# A nanobody against a phosphohistidine phosphatase

The target was phosphohistidine phosphatase from Candidatus Venteria ishoeyi, possibly a single domain of it.

Target sequence: MKTLILLRHAKSSWDHPGLSDFERPLNARGLKNAPKMGRRLAQRQLPIEQIISSPAKRALTTANIVAEQLQYPLSDIQQDAQIYEASVGDLMAVVQKFDDQLSCIMLVGHNPGLTSLSYYLTAYQVNNMPTCSLFCAEFDSERWENIHPASGQMTFFDYPKKIA

Starting nanobody, numbered sequentially rather than by an antibody scheme: EVQLVESGGGLVQPGGSLRLSCTASGMTSSDFIMGWYRQAPGNQRELAATIYDNGFTNYADSVKGRFTISRDKNTVYLQMNSLKPEDTAVYYCHLFTWGRYEPPEHYWGQGTQVTVSS

Predicted starting complex, target first:
């Protein structure tokens, strides 16, 4: 059994014209929502063994804030540049090279790649992954490299504005 | 604009066969998934078969071994053999598209009726 949690980075700011896209920080709404969603994820008590993030500031900042809520050591967060502005193919390559000794991994990344990947892996239609949303899929596989299209079962989809 | 044109439905006796086809046009990318969903009266629309961009196929358990999905460029086919009354439904062509910087989109055909009846 493999569990993949997809986290879209929290809302970022467009108020810093001198910064590159890579360096854009979270905005106030993003800083409010990231710990909220981190607490909701912590309440699920999932045995998250690895957090891997796009190195873009908005994604890595989101990963750090959520990791704090999970009591996950910030120094254990891995970065993979292939996640930044990734297509479905790039994201599949990242997922399929994960360590098979790890069974529950969270990937922090960007749209539209994450929304596309959620359907690609599970055939479960969510229309859009909002900023700071969580999409969790389980796969009946012993190997990450054997994860393929439609092989996953969506177990939950959560986002800041979700009431129920 | 994306368009889906379905054909091949009809009335058939139990044990018979039908072949559905659907041609997609207006996509800006060759990277897309095509498939067939079906909806019987009073039920929700459910997956019947999907064919992925890498040739991988996925079938509902209820149709495995009887239905075969295939694709030739922008045209998807569903060969339906050993048809049963419970296969009676409206069959919808489905197209899922994505891009590196573009949101994913789902497109649906107008539906074609398949009726399996004595």
């Amino acid at each position: 059994m493999k569990t993949l949690i997809l986290l879209r980075h929290a809302k970022s700011s467009w108020d810093h014209p001198g910064l590159s896209d890579f360096e854009r920080p979270l905005n106030a709404r993003g800083l409010k929502n990231a710990p909220k969603m981190g607490r909701r994820l912590a309440q699920r008590q999932l045995p998250i063994e690895q957090i891997i993030s796009s190195p873009a500031k908005r994604a890595l900042t989101t990963a750090n804030i959520v990791a704090e809520q999970l009591q996950y050591p910030l120094s254990d967060i891995q970065q993979d540049a292939q996640i930044y502005e990734a297509s479905v193919g790039d994201l599949m390559a990242v997922v399929q090279k994960f360590d098979d000794q790890l069974s529950c991994i969270m990937l922090v990344g960007h749209n539209p790649g994450l929304t596309s990947l959620s359907y690609y892996l599970t055939a479960y239609q969510v229309n859009n992954m909002p900023t700071c949303s969580l999409f969790c899929a389980e796969f009946d596989s012993e190997r990450w490299e054997n994860i393929h299209p439609a092989s996953g079962q969506m177990t939950f989809f959560d986002y800041p504005k979700k009431i129920a | 604009e994306v368009q889906l044109v379905e054909s091949g439905g009809g009335l058939v006796q139990p044990g018979g066969s039908l072949r559905l086809s659907c041609t997609a046009s207006g996509m800006t990318s060759s990277d897309f998934i095509m498939g067939w969903y079906r909806q019987a009266p009073g039920n929700q629309r459910e997956l019947a078969a999907t064919i992925y961009d890498n040739g991988f196929t996925n079938y509902a358990d209820s149709v495995k071994g009887r239905f075969t999905i295939s694709r030739d460029k922008n045209t998807v086919y569903l060969q339906m053999n050993s048809l049963k009354p419970e296969d009676t439904a409206v069959y919808y062509c489905h197209l899922f598209t994505w891009g590196r910087y573009e949101p994913p989109e789902h497109y649906w055909g107008q539906g074609t009726q398949v009726t399996v009846s004595s």

All structures and outcomes described here were computed from models of the interface, and none was measured.

## CDR3, CDR1 and the target's helices

Once G99S was introduced into the nanobody's CDR3, the predicted interaction with the target weakened. The glycine had only grazed the target's P112, and the serine did the same, so the contacts did not explain the loss. Glycine allows backbone angles that other residues resist, and the serine may have strained the loop. The starting design remained the running best.

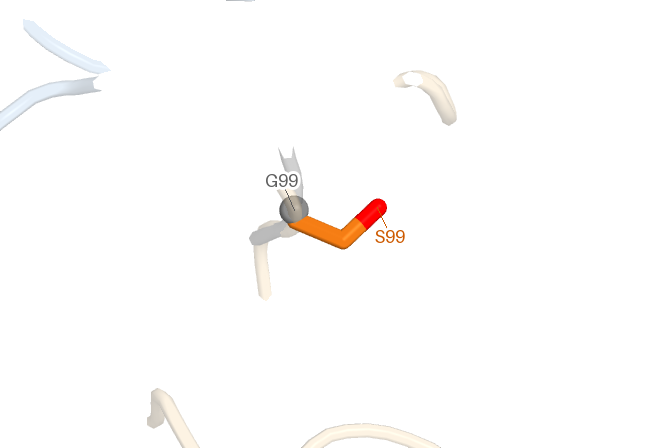
G99S, with no target residue near enough to draw; close-ups show the old side chain in gray, the new one in orange and target residues in blue. Here and below, any dashes link polar atoms that lie close in one sampled model; the discussion ignores those that don't recur across predictions.

Against the target, the I33T variant was predicted to perform far worse than the running best. In CDR1, I33 had rested against Y120, a tyrosine on a target helix, whereas the threonine variant could not be docked with confidence. Threonine keeps the branched shape of isoleucine but is shorter and carries a hydroxyl, so it probably offered too little nonpolar surface for the aromatic ring.

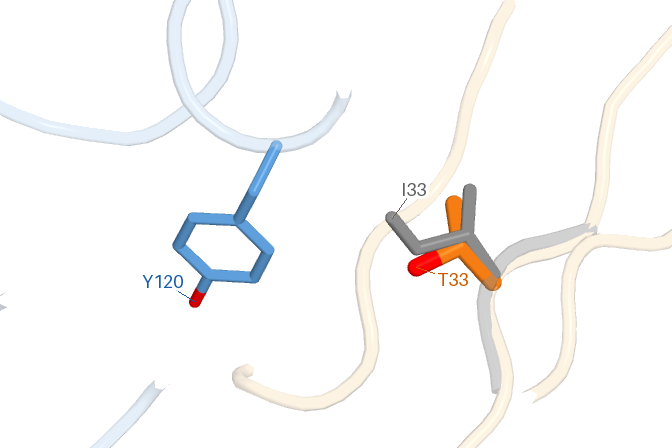
I33T beside the target's Y120, with the variant laid onto the earlier design's pose.

The predicted change in binding for P104D was a large decrease. The CDR3 proline had sat against the target's helical residues P112, T115 and S116, and with aspartate no reliable binding arrangement emerged. Proline both restrains a backbone and presents a compact hydrocarbon ring. The substitution gave up both properties and brought a charge to an uncharged patch, any of which could have mattered.

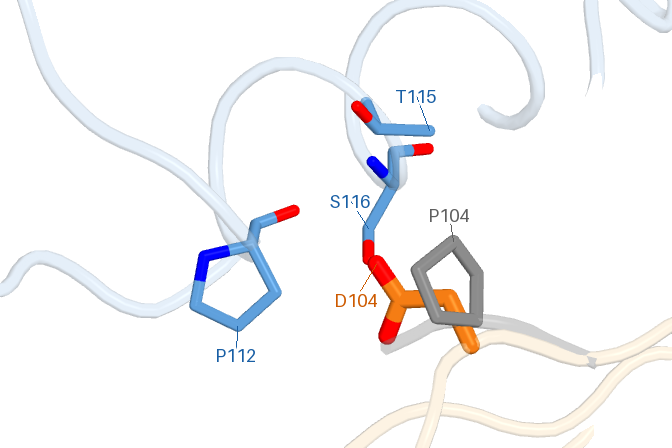
P104D with the target's P112, T115 and S116, the variant superimposed on the earlier design's pose.

## CDR2 and the target loop around P149

With F56I in CDR2, the modelled interaction weakened. Isoleucine still touched the target loop residues H148 and P149, as phenylalanine had, but the hydrogen bond from the binder's D53 to the target's Y120 disappeared. A flat aromatic ring suits histidine and proline neighbors, and a branched aliphatic group may have seated CDR2 differently enough to break the nearby bond.

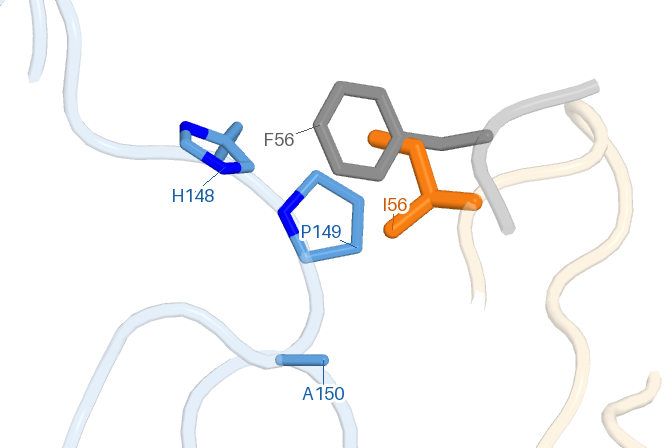
F56I beside the target's H148, P149 and A150.

The T57I variant, altered one position further along CDR2, was predicted to outperform the running best. Neither threonine nor isoleucine made a lasting contact with the target, so any benefit was presumably indirect. The larger hydrophobic side chain may have steadied the segment between F56 and N58, both of which did touch the target. T57I was carried forward in the new running best.

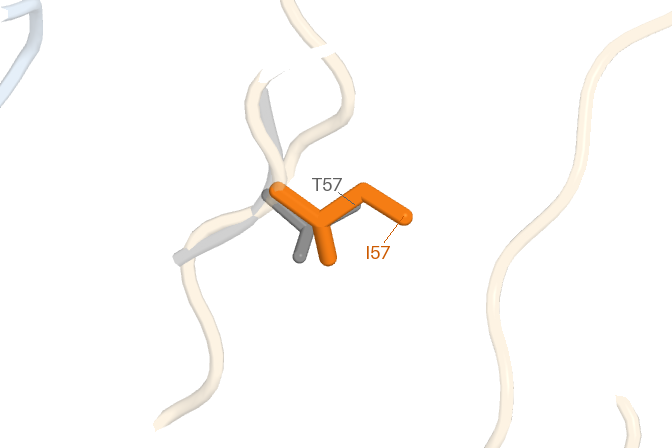
T57I, with no target residue close enough to be drawn.

## The CDR3 loop from F96 to P104

For P104A, the computed effect on binding was a large decrease. In the running best, the proline lay against the target's T115 and S116. The alanine instead met Y119, and the nanobody adopted a different pose. Since alanine is small and uncharged, the earlier result with aspartate was unlikely to reflect charge alone. The proline ring itself appeared to matter.

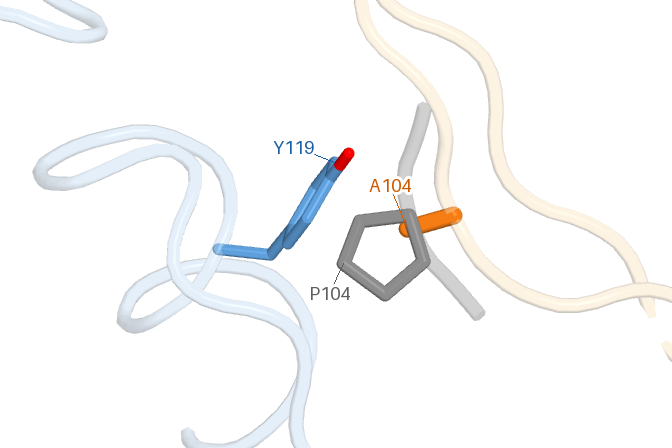
P104A and the target's Y119, with the old binder laid onto the new pose.

Once F96I and R100T were introduced together, the predicted interaction weakened sharply, and the complex could no longer be modelled reliably. The binder's F96 had leaned on the target's Y119. Its R100 had donated a hydrogen bond to the backbone of E85, lain against S87 and formed a salt bridge with D90. Threonine has neither the reach nor the charge for that role, while isoleucine lacks an aromatic face. Either substitution could have been responsible.

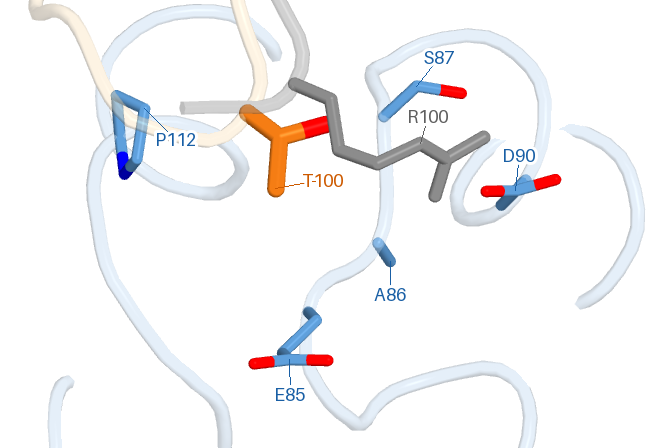
R100T with the target's E85, A86, S87, D90 and P112.

The variant combining Y101G and P104F was predicted to fare far worse than the running best. The binder's Y101 had covered E85 in a target loop, and P104 had fitted against T115 and S116. After the substitutions, the nanobody's placement was uncertain. Glycine removed a side chain and phenylalanine replaced a small rigid ring with a bulky one, plausibly loosening CDR3 at both sites, though their effects could not be separated.

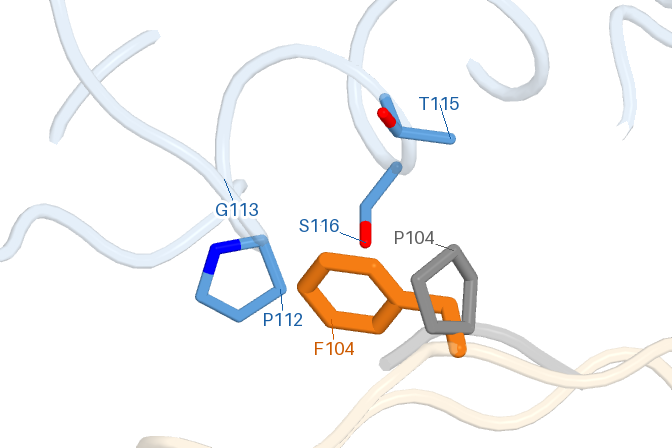
P104F among the target's P112, G113, T115 and S116, with the variant placed on the earlier design's pose.

The predicted change in binding for T97V with G99S was an increase. Position 97 had no persistent target contact as either threonine or valine, and position 99 still only brushed P112, so the contacts offered no explanation. Valine resembles threonine in shape, with a methyl in place of the hydroxyl, and the pair may have helped to position the intervening W98, which touched the target's V88, S116 and Y120.

G99S alone had been unfavorable in the starting design, but T97V was never tested by itself, so the gain could be assigned only to the pair. Both substitutions joined T57I in the running best.

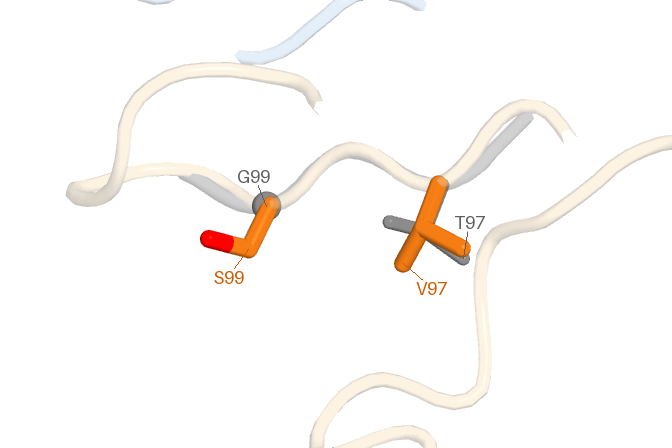
G99S and T97V, with no target residue near enough to appear.

## Around the target's E85 and Y119

When F32Y and Y101D were introduced, the modelled interaction weakened. Position 32, in CDR1, stayed out of regular contact with the target in both forms. At position 101, the tyrosine's contact with E85 gave way to a glancing approach of aspartate to P112. A short acidic side chain is a poor partner for glutamate, which made Y101D a plausible cause, but an internal effect of F32Y could not be excluded.

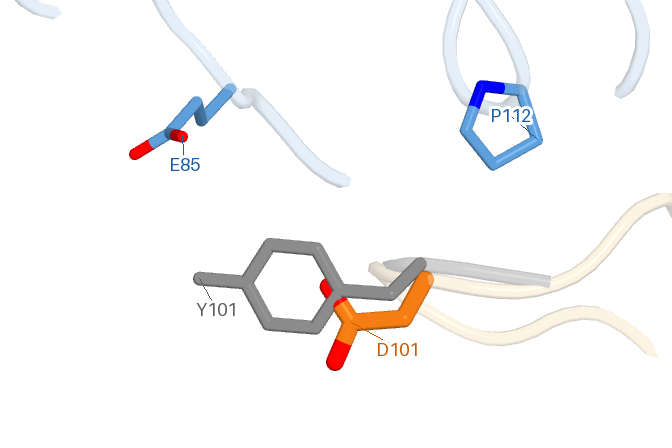
Y101D with the target's E85 and P112.

Against the target, the variant carrying Y101G and H106F was predicted to perform far worse than the running best. Phenylalanine at CDR3 position 106 kept the histidine's contacts with the target's Y119 and Q125, and the binder's H94 even gained a hydrogen bond to Y119. The glycine, however, lost the contact with E85 and only skimmed P112. That loss, added loop flexibility or the removal of histidine's polar ring may have outweighed the new bond.

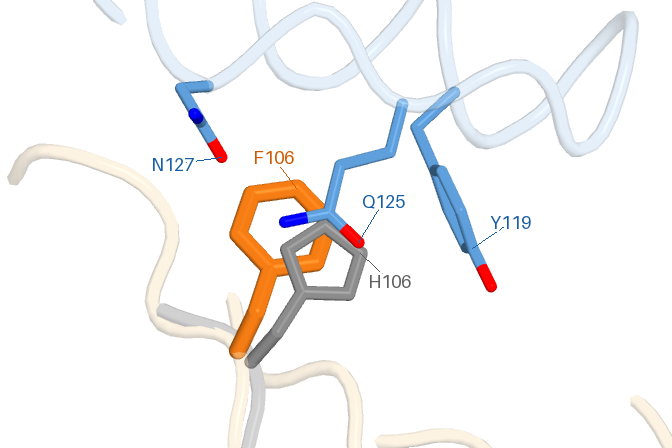
H106F beside the target's Y119, Q125 and N127.

The computed effect of E102V with P104T was a large decrease in binding. The binder's E102 had been at the edge of contact with the target's P112, while P104 had nestled against T115 and S116. The variant had no dependable pose from which to read new contacts. Threonine cannot restrain the backbone as proline does, in keeping with the other results at position 104, although the valine may also have contributed.

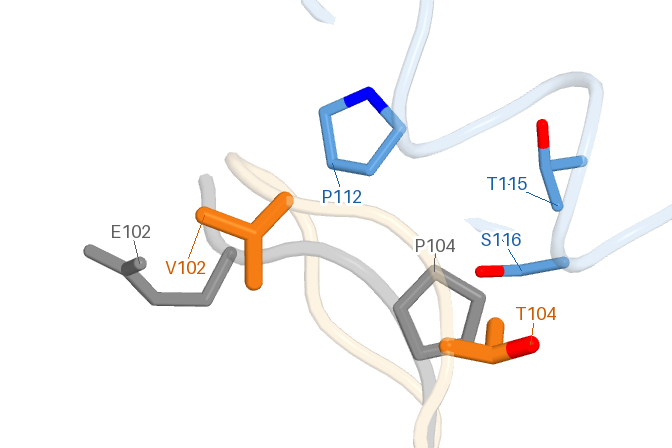
P104T and E102V with the target's P112, T115 and S116, the variant overlaid on the earlier design's pose.

Once N58F and Y101D were introduced, the predicted interaction persisted essentially unaltered. Phenylalanine at CDR2 position 58 met the target's A150, as asparagine had, while the aspartate again gave up E85 and scarcely reached P112. Extra nonpolar surface against alanine might have offset a cost at position 101, or both substitutions might have been nearly neutral. Either way, the E85 contact was dispensable in this combination. Neither substitution was retained.

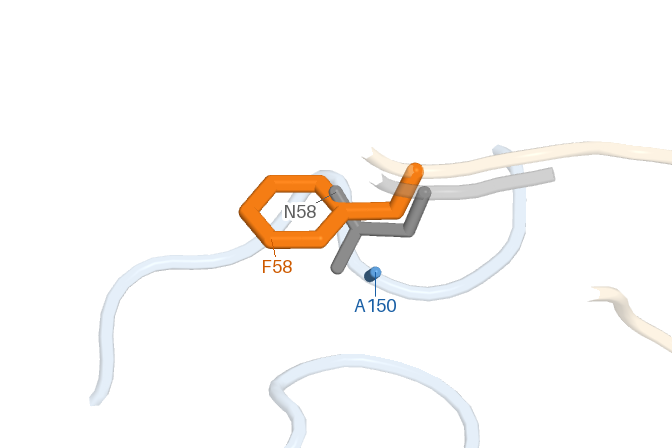
N58F beside the target's A150.

The Y101F variant was predicted to perform on par with the running best. Phenylalanine lay against the target's E85 just as tyrosine had, which suggested that the ring supplied the contact and the hydroxyl added little. The running best kept its tyrosine.

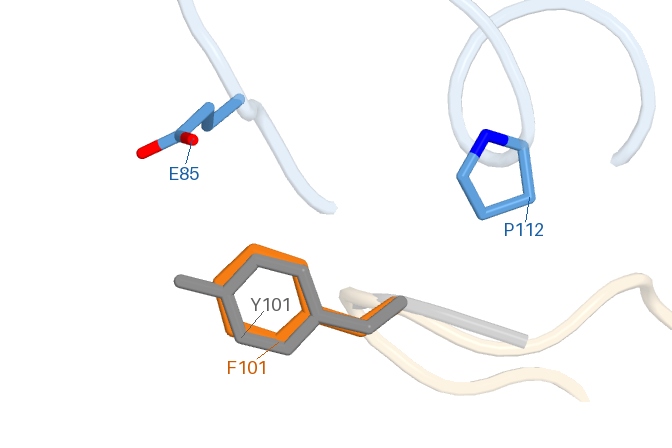
Y101F with the target's E85 and P112.

## Contacts across the three CDRs

For F56L, the predicted change in binding was a large decrease. The phenylalanine had rested on the target's H148 and P149, but the pose shifted and leucine met A93 instead. The disturbance extended to CDR3, where R100 lost its hydrogen bond to the E85 backbone and its contact with S87, and Y101 parted from E85. Together with F56I, this suggested that hydrophobicity alone was insufficient and that the aromatic ring helped to orient the nanobody.

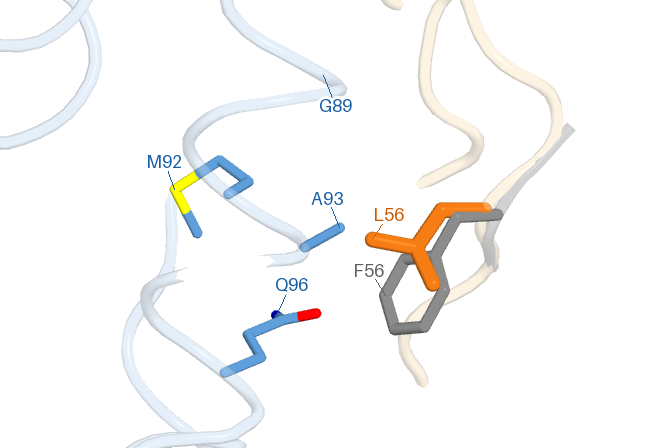
F56L with the target's G89, M92, A93 and Q96, the old binder superimposed on the new pose.

With Y101G and P104L in place, the modelled interaction weakened greatly. Y101 had contacted the target's E85, and P104 its T115 and S116, but the variant settled into no trustworthy arrangement. Leucine preserved nonpolar character at position 104 without the compact ring or its backbone restraint. The accompanying glycine again prevented a clean attribution.

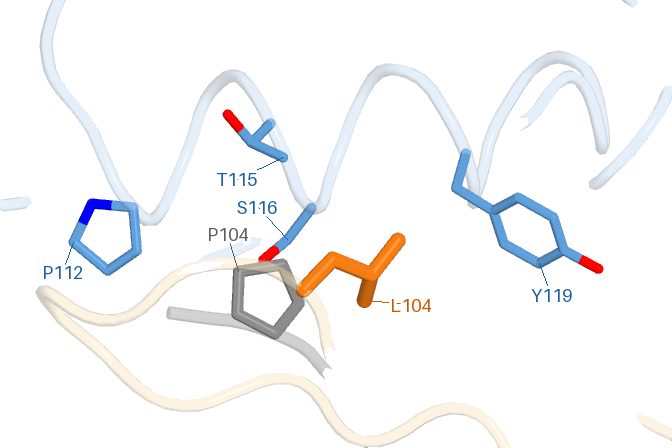
P104L with the target's P112, T115, S116 and Y119, the variant laid onto the earlier design's pose.

The variant combining I33L and F56L was predicted to do far worse than the running best. By this stage, the binder's I33 made only a marginal contact with the target's Y119, and leucine made a fuller one. L56 remained against H148 and P149 this time. These contacts did not account for the loss, although it agreed with the other results for aliphatic residues at position 56. Touching the same target residues evidently did not guarantee an equally good fit.

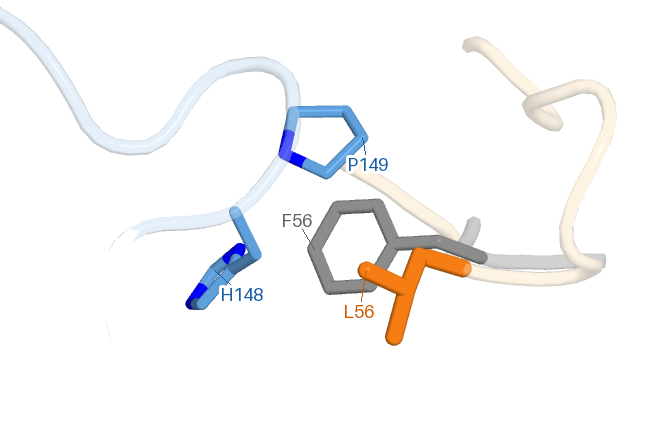
F56L beside the target's H148 and P149.

## The interface as a whole

The best design overall carried T57I, T97V and G99S. It was predicted to bind far better than the starting nanobody, and its interface was modelled with confidence.

Final sequence: EVQLVESGGGLVQPGGSLRLSCTASGMTSSDFIMGWYRQAPGNQRELAATIYDNGFINYADSVKGRFTISRDKNTVYLQMNSLKPEDTAVYYCHLFVWSRYEPPEHYWGQGTQVTVSS

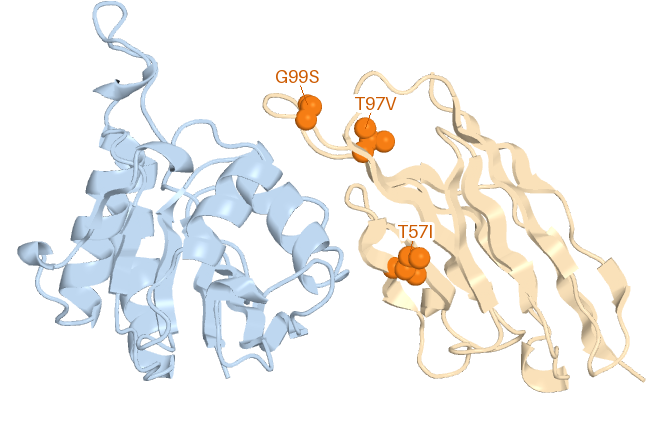
The whole final complex, with the target in pale blue, the binder in pale orange and the side chains that differ from the start as orange spheres.

The predictions favored a binder that surrounded the target's helical tyrosines with rings and hydrogen-bonding groups. Y119 received a hydrogen bond from framework residue Y37 and was flanked by H94, F96 and H106. Y120 was met by Y52 and W98 and hydrogen-bonded to D53. On the target loop from H148 to A150, Y52, F56 and N58 supplied the contacts, while R100 provided a long, positively charged side chain for D90 and the E85 backbone. Most of these positions were never varied alone, so their roles rested on the modelled contacts.

The clearest predicted preferences were for proline at binder position 104 against T115 and S116, an aromatic ring at 56 against H148 and P149, and isoleucine over threonine at 33. At 101, tyrosine and phenylalanine served equally, aspartate gave mixed results in pairs, and every variant containing glycine fared much worse. The predictions argued against replacing P104, putting an aliphatic residue at 56 or stripping F96 and R100 together. They favored preserving those contacts while adjusting residues just behind them, with isoleucine at 57 and with valine at 97 paired with serine at 99.